Designing a nanobody against a RelE/ParE family toxin

The target is a type II toxin-antitoxin system RelE/ParE family toxin from Betaproteobacteria.

Target sequence: MNLVVEAQAQAELNDARDYYLEHASANIARAFLEQFERAVNLLRMHPALGTPVSARLRKLPLRRFPYWLIYRLHGETLSILAVAHQRRRPGYWSRWR

Starting nanobody sequence: QVQLVESGGGLVQVGGSLRLSCVVSGSISGSNWYGWYRQAPGKRREMVADILTLGITSYAGSVKGRFTISRDNAKKTSYLQMNNVKPEDTGVYYCRLLDSDDYWGQGTQVTVSS

Computed backbone of the complex, before any changes:
């Protein structure tokens, strides 16, 4: 199964990491990235685990951190489309097909 | 005390290959993240590639398909394999480790010549 972290998700992941580095600590930023990686590996094994948000999109919450992974499976490719803070409005990713 | 030492930089011809290494000394956790960044003269430092503990990688669009980041956890080392290098790849390359703190290496120069 191929993994693609889309450009927006990559930017959001990096922004969240830098946020925790600046406002908390390196350990908390590292823990955030660890939870992201564990969530992605879980989806590689169980891609239907997340809650459907459209015909092709699902969301999975990160443990311990207030973020959704927005993802889809197409063929053999798992695509991470967004790493969205849960307090953000869902409008921008909910319209993706 | 954690220190990062980059090596493998130097002069390389356009279309050639170069492998950078970043060796970590000192005690680190089992869960961390390596990044490779670069800075050309007069430009801001930019991300090139990163790799999480369990091997999830990301790449800047300008290097995707040409560069490969990897890590050897037993040796506490990260590698950046640079293939099909271009003049815009010239710059100082920095290793970054996010562990108990945010650590940076001192950098290694890569110069791509025609």
């Amino acid at each position: 199964m191929n993994l693609v972290v889309e450009a927006q998700a990559q930017a959001e992941l990096n922004d969240a990491r830098d946020y925790y580095l600046e406002h908390a600590s390196a350990n908390i930023a590292r823990a955030f990235l660890e939870q992201f990686e564990r969530a992605v590996n879980l989806l590689r094994m169980h891609p239907a685990l997340g809650t459907p948000v459209s015909a092709r999109l699902r969301k999975l919450p990160l443990r311990r951190f207030p973020y959704w992974l927005i993802y889809r499976l197409h063929g053999e490719t798992l695509s991470i489309l967004a790493v969205a803070h849960q307090r953000r409005r869902p409008g921008y990713w909910s319209r993706w097909r | 005390q954690v220190q990062l030492v980059e090596s493998g930089g130097g002069l390389v011809q356009v279309g050639g290959s170069l492998r950078l290494s970043c060796v970590v000394s000192g005690s680190i956790s089992g869960s961390n993240w390596y990044g490779w960044y670069r800075q050309a003269p007069g430009k801001r430092r930019e991300m090139v590639a990163d790799i999480l503990t369990l091997g999830i990688t990301s790449y800047a669009g300008s290097v995707k398909g040409r560069f490969t980041i990897s890590r050897d956890n037993a040796k506490k080392t990260s590698y950046l394999q640079m293939n099909n290098v271009k003049p815009e790849d010239t710059g100082v390359y920095y290793c970054r480790l996010l562990d108990s703190d945010d650590y940076w290496g001192q950098g290694t120069q890569v110069t791509v010549s025609s």

All structures here, and every gain, loss or lack of change in binding, are computed rather than measured.

Round 1 gives the nanobody phenylalanine in place of Leu54 in CDR2, with proline in place of Asp99 and valine in place of Ser100 in CDR3. Computed binding goes down sharply from the starting baseline. The pose shifts, and although Phe54 lies against target Leu3, Phe36, Glu37 and Val40, the backbone hydrogen bond from position 54 to target Glu37 is gone. So is the one from position 99 to target Arg30. The added hydrophobic contact apparently cannot make up for these losses.

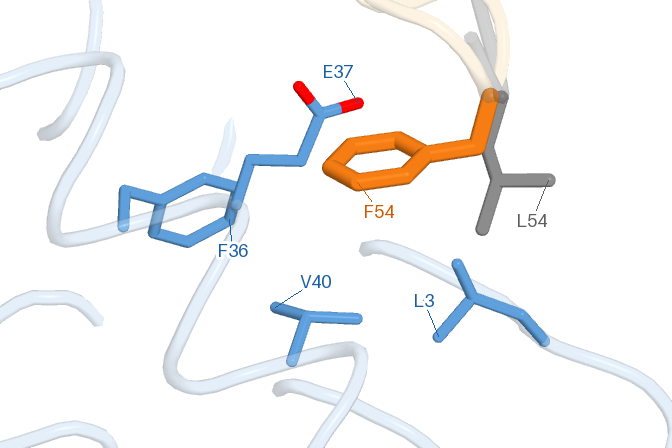
Phenylalanine in place of Leu54 near target Leu3, Phe36, Glu37 and Val40, with the old binder laid onto the new pose (old side chain gray, new orange, target residues blue). Here and below, any dashes link polar atoms that lie close in one sampled model; the text follows the consensus of the predictions, so the two can differ.

Round 2 tries aspartate in place of Asn32 in CDR1 and tyrosine in place of both Leu54 and Ile56. The variant is expected to be a far weaker binder. It has no reliable pose, so its contacts are unknown. Ile56 originally fits against target Leu3, Glu37 and Val40, and large rings may crowd this area.

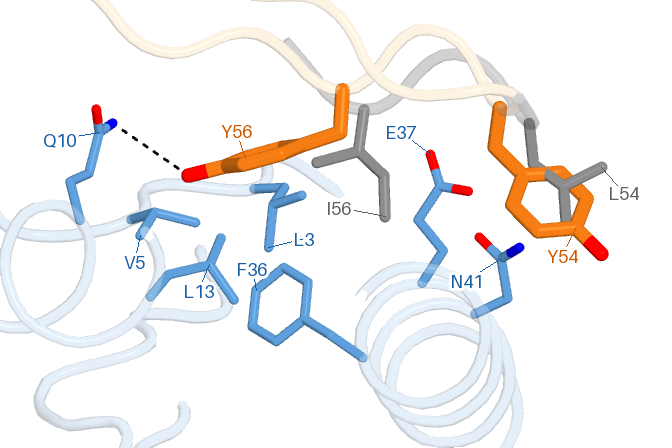
Tyrosine in place of Leu54 and Ile56, with target Leu3, Phe36 and Glu37.

In round 3, tyrosine in place of Asn32 and glutamate in place of CDR3's Arg96 are predicted to impair binding severely. Arg96 sits close to target Arg17, so reversing its charge looks attractive, yet the variant cannot be placed with confidence. Asn32 only grazes target Arg30, but either substitution could be responsible.

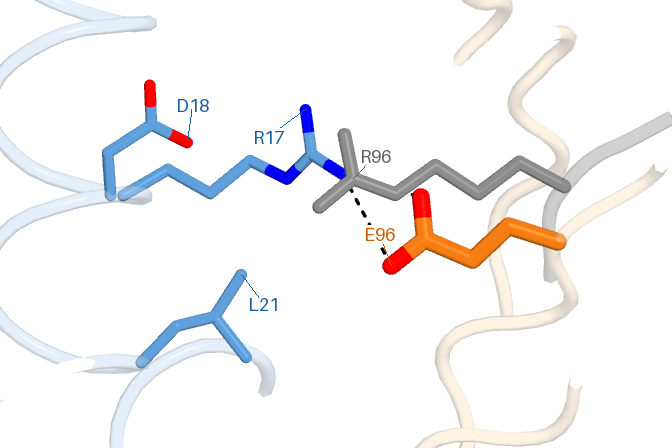
Glutamate in place of Arg96, beside target Arg17, Asp18 and Leu21.

Round 4 puts glutamate in place of both Ser31 in CDR1 and Leu98 in CDR3. The modelled interface deteriorates greatly, leaving no dependable pose. In the baseline, Ser31 rests on target Glu34, while Leu98 lies against target Arg17, Leu21, Ala26 and Ala29. One new carboxylate would plausibly meet a like charge, and the other a largely nonpolar patch.

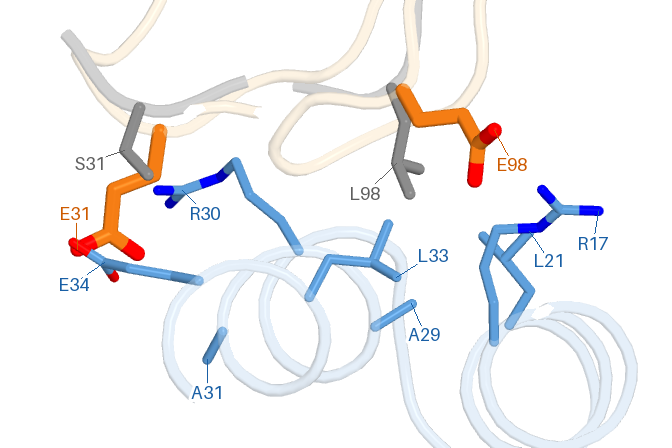
Glutamate in place of Ser31 and Leu98, laid onto the earlier pose near target Leu21, Ala29 and Glu34.

Round 5 combines alanine in place of Ser29 in CDR1, phenylalanine in place of Tyr59 in CDR2 and leucine in place of Arg96. Computed binding drops steeply. Ser29 and Tyr59 only brush the target, and the new pose is too uncertain to explain the result. Removing the like charge near target Arg17 has again brought no net benefit.

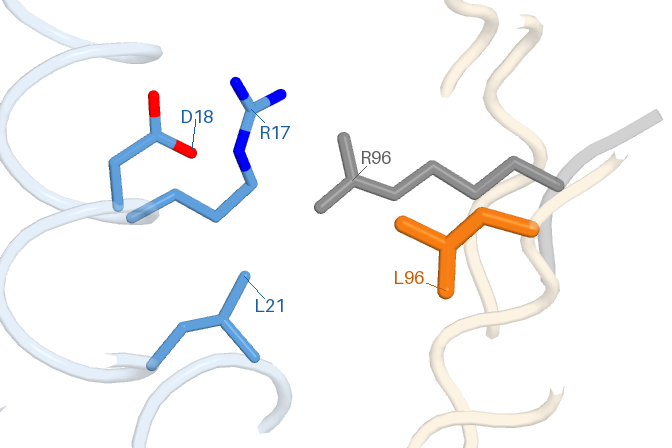
Leucine in place of Arg96, beside target Arg17, Asp18 and Leu21.

Round 6 introduces serine in place of Thr53 in CDR2 and glycine in place of Asp101 in CDR3. The modelled interface improves, and this becomes the baseline. Position 53 keeps its backbone hydrogen bond to target Glu37, and position 101 still hardly reaches target Ala26, so these contacts do not explain the gain.

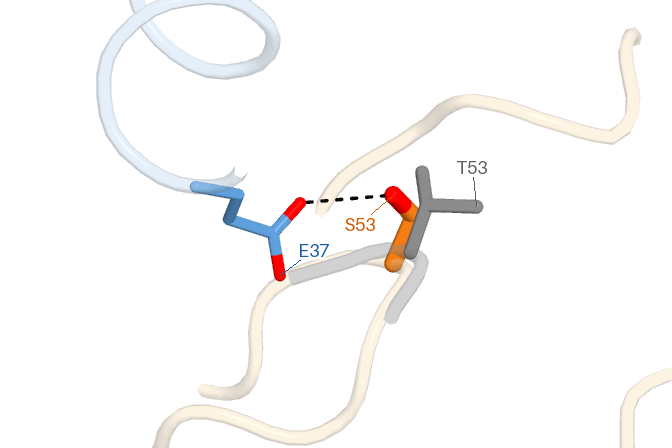
Serine in place of Thr53, next to target Glu37.

Round 7 has glycine in place of Ser58 in CDR2, phenylalanine in place of Leu98 and isoleucine in place of Asp102 in CDR3. A much weaker binder is expected, and no credible pose emerges. All three original residues touch the target, Ser58 at its Gln10 and the others around its Leu21. A rigid ring may fit poorly where Leu98 sits, though its effect is not isolated.

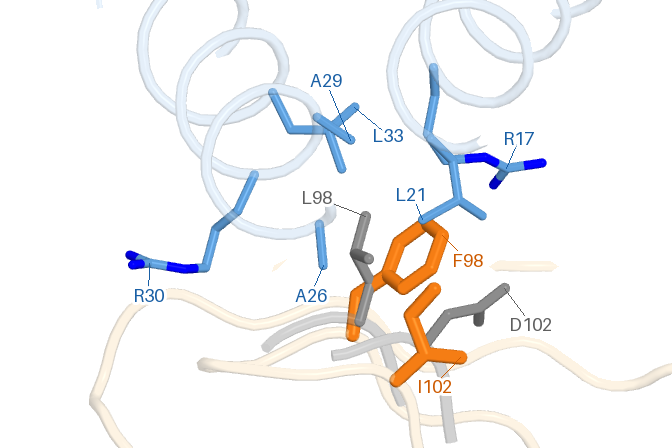
Phenylalanine in place of Leu98 and isoleucine in place of Asp102, with target Arg17, Leu21 and Ala29.

With asparagine in place of Ser58, glycine in place of Ser100 and threonine in place of Gly101, round 8 sends computed binding down. The substituted positions keep their contacts, but Ser31 comes away from target Glu34 and Asp99 loses its backbone hydrogen bond to target Arg30. Moving the flexible glycine may reshape CDR3.

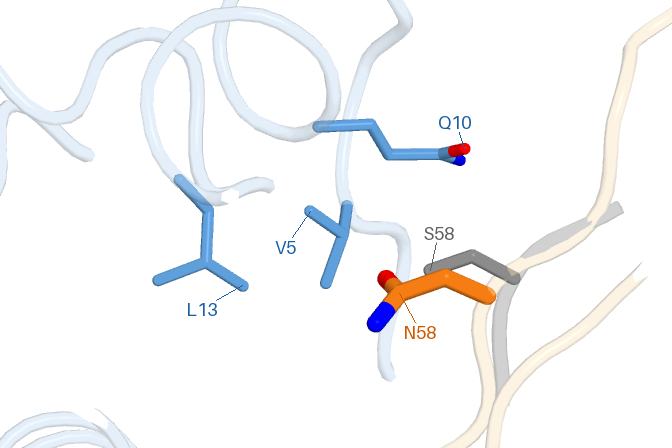
Asparagine in place of Ser58, near target Val5, Gln10 and Leu13.

Round 9 uses threonine in place of Ser29, asparagine in place of Leu52 and lysine in place of Ser53. Together they are predicted to impair binding greatly. Leu52 in CDR2 packs against target Leu33, Phe36 and Glu37, a surface the polar asparagine scarcely engages. Hydrogen bonds also disappear between positions 53 and 54 and target Glu37, and between CDR1 and target Arg30 and Glu34. Both kinds of loss probably contribute.

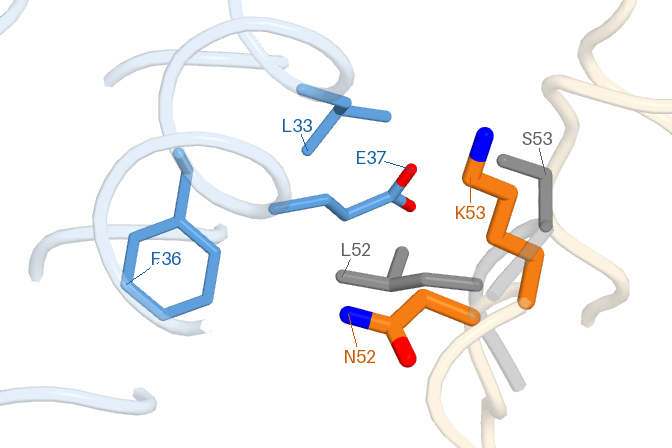
Asparagine in place of Leu52 and lysine in place of Ser53, with target Leu33, Phe36 and Glu37.

Round 10 brings glycine in place of Leu54, leucine in place of Ser58 and aspartate in place of Ser100. Computed binding goes up, and all three enter the baseline. Gly54 keeps the backbone hydrogen bond to target Glu37 without needing a side chain. Leu58 retains contact with target Gln10 and reaches target Val5, a suitably nonpolar partner on a strand. Asp100 stays peripheral, but neighbouring Asp99 forms a salt bridge with target Arg30. Framework Tyr37 also gains a hydrogen bond to target Arg17, and the Tyr59 backbone gains one to target Gln10.

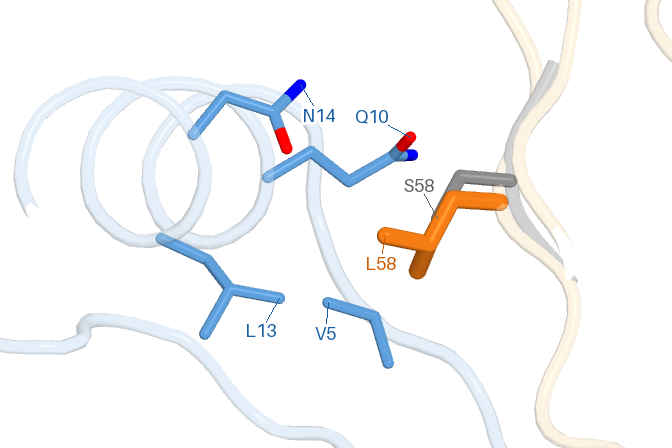
Leucine in place of Ser58, near target Val5, Gln10 and Leu13.

Round 11 tests threonine in place of Ser53 and serine in place of both Leu58 and Gly101. The modelled interface deteriorates. Ser58 falls short of target Val5, position 53 loses its backbone hydrogen bond to target Glu37, and Tyr37 loses its bond to target Arg17. This suggests that Leu58 is useful, without singling it out.

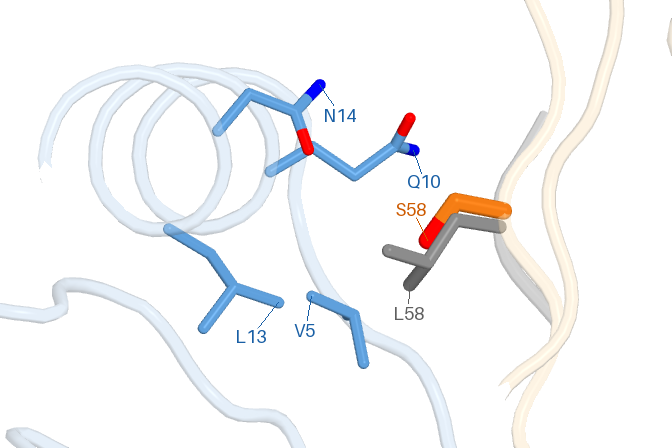
Serine in place of Leu58, near target Val5, Gln10 and Leu13.

In round 12, threonine in place of Gly55 in CDR2 and glutamate in place of Asp99 are expected to make a weaker binder. Positions 55 and 56 lose their backbone hydrogen bonds to target Glu37, although Ser53 gains a bond to it. Perhaps the loop needs glycine's conformational freedom. Glu99 makes a backbone hydrogen bond to target Arg30 instead of the salt bridge, so preserving a charge need not preserve its pairing.

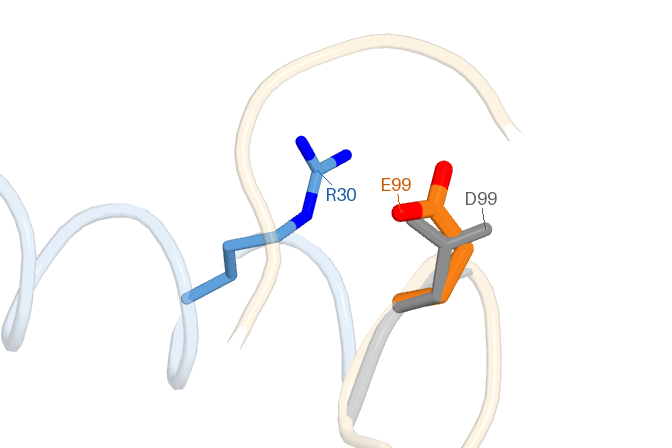
Glutamate in place of Asp99, beside target Arg30.

Round 13 puts leucine in place of Ser29, asparagine in place of Asp50 in CDR2 and valine in place of Ser53. Computed binding is about the same, and the baseline stands. Val53 keeps the backbone bond to target Glu37 and adds packing against target Arg30 and Glu34. That may offset the hydrogen bonds lost from nanobody positions 29, 31 and 37. Position 50 remains in only faint contact.

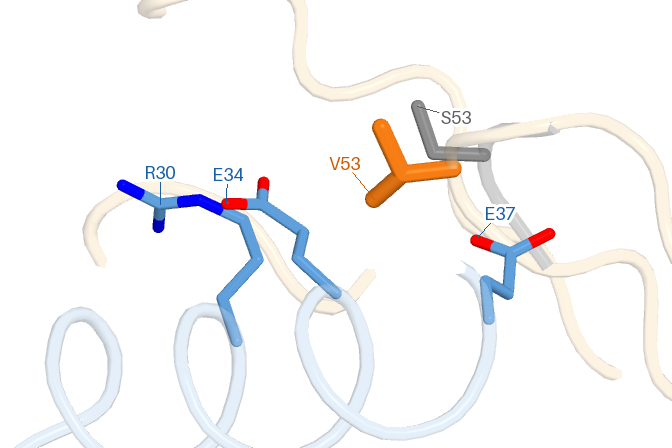
Valine in place of Ser53, with target Arg30, Glu34 and Glu37.

Round 14 combines methionine in place of Trp33 in CDR1, arginine in place of Leu52 and phenylalanine in place of Leu98. The modelled interface deteriorates badly, with no trustworthy pose. In the baseline, Trp33 covers target Arg17 and Leu33, and Leu52 meets target Phe36 and Glu37. Losing leucine at 52 or 98 has accompanied large predicted losses before, which makes both suspects.

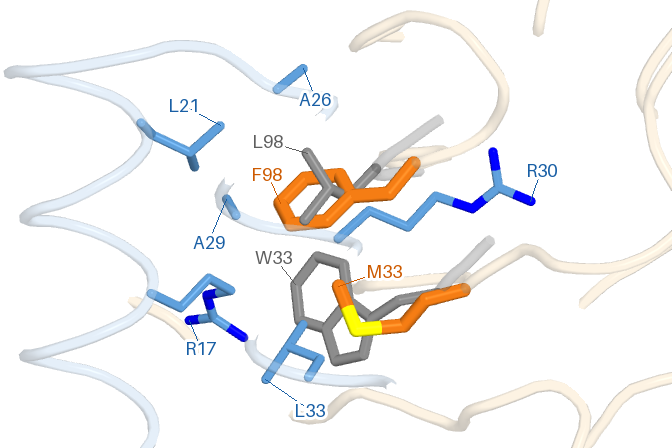
Methionine in place of Trp33 and phenylalanine in place of Leu98, with target Arg17, Leu21 and Leu33.

In round 15, serine in place of Leu58 and glycine in place of Asp100 are predicted to impair binding. Contact with target Val5 again disappears. Target Arg30 loses its salt bridge with Asp99 and its hydrogen bond with Ser29, and the Ser53 backbone releases target Glu37. Asp100 may help position CDR3 despite making little contact itself.

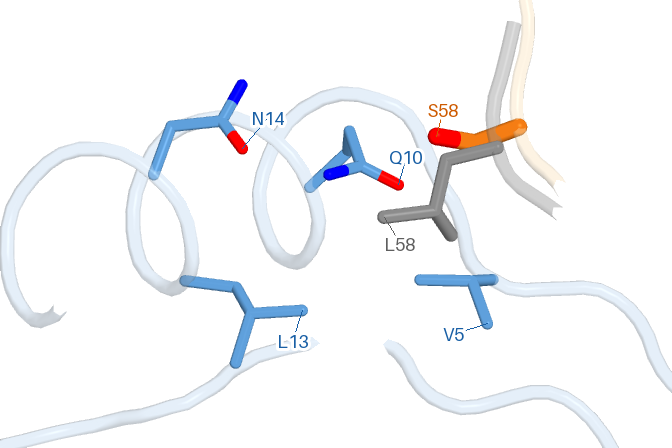
Serine in place of Leu58, with target Val5, Gln10 and Asn14.

Round 16 introduces arginine in place of Ser31, valine in place of Trp33 and leucine in place of Ile56. The variant is expected to be a stronger binder and becomes the baseline. Arg31 keeps the backbone bond to target Arg30 and turns a hydrogen bond with target Glu34 into a salt bridge, which may outweigh repulsion between the arginines. Val33 gives up target Arg17 but still touches target Leu33. Leu56 trades target Leu3 for Phe36, and Leu58 moves from target Gln10 onto the same ring. Leu52 leaves that ring, and Ser53 loses its backbone bond to target Glu37. No single substitution can take the credit.

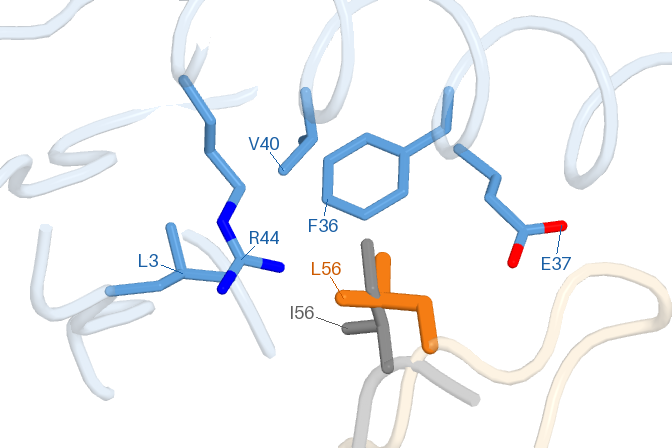
Leucine in place of Ile56, with target Leu3, Phe36, Glu37 and Val40.

The round 16 design is the best overall, with computed binding far above the start. It carries Arg31, Val33, Ser53, Gly54, Leu56, Leu58, Asp100 and Gly101 from rounds 6, 10 and 16, and its interface is predicted with confidence.

Final sequence: QVQLVESGGGLVQVGGSLRLSCVVSGSISGRNVYGWYRQAPGKRREMVADILSGGLTLYAGSVKGRFTISRDNAKKTSYLQMNNVKPEDTGVYYCRLLDDGDYWGQGTQVTVSS

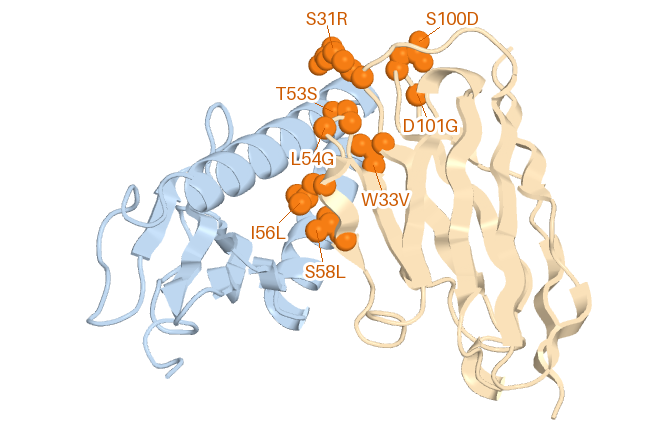
The final complex, with the target pale blue, the nanobody pale orange and side chains that differ from the start as orange spheres.

Against this target, the predictions favor a CDR2 whose backbone at positions 54 to 56 hydrogen bonds to target Glu37, with glycine at 54 and 55. They also favor aliphatic packing: Leu52 against target Glu37, Leu56 and Leu58 across target Val5, Phe36 and Val40, and Leu98 against target Ala26 and Ala29. Valine at 33 is large enough to reach target Leu33. The preferred polar pairings are Arg31 with target Glu34, Asp99 and Ser29 with target Arg30, and Asp50 and Tyr37 with target Arg17.

The predictions disfavor designs with aromatic rings at 54 or 98, polar or charged residues at 52, glutamate at 31 or 98, threonine at 55, serine in place of Leu58, or replacements for Asp99. Even Arg96, despite the like charge nearby, fares better left alone in the combinations tried. Every substitution came with others, so each of these preferences is an inference from grouped changes.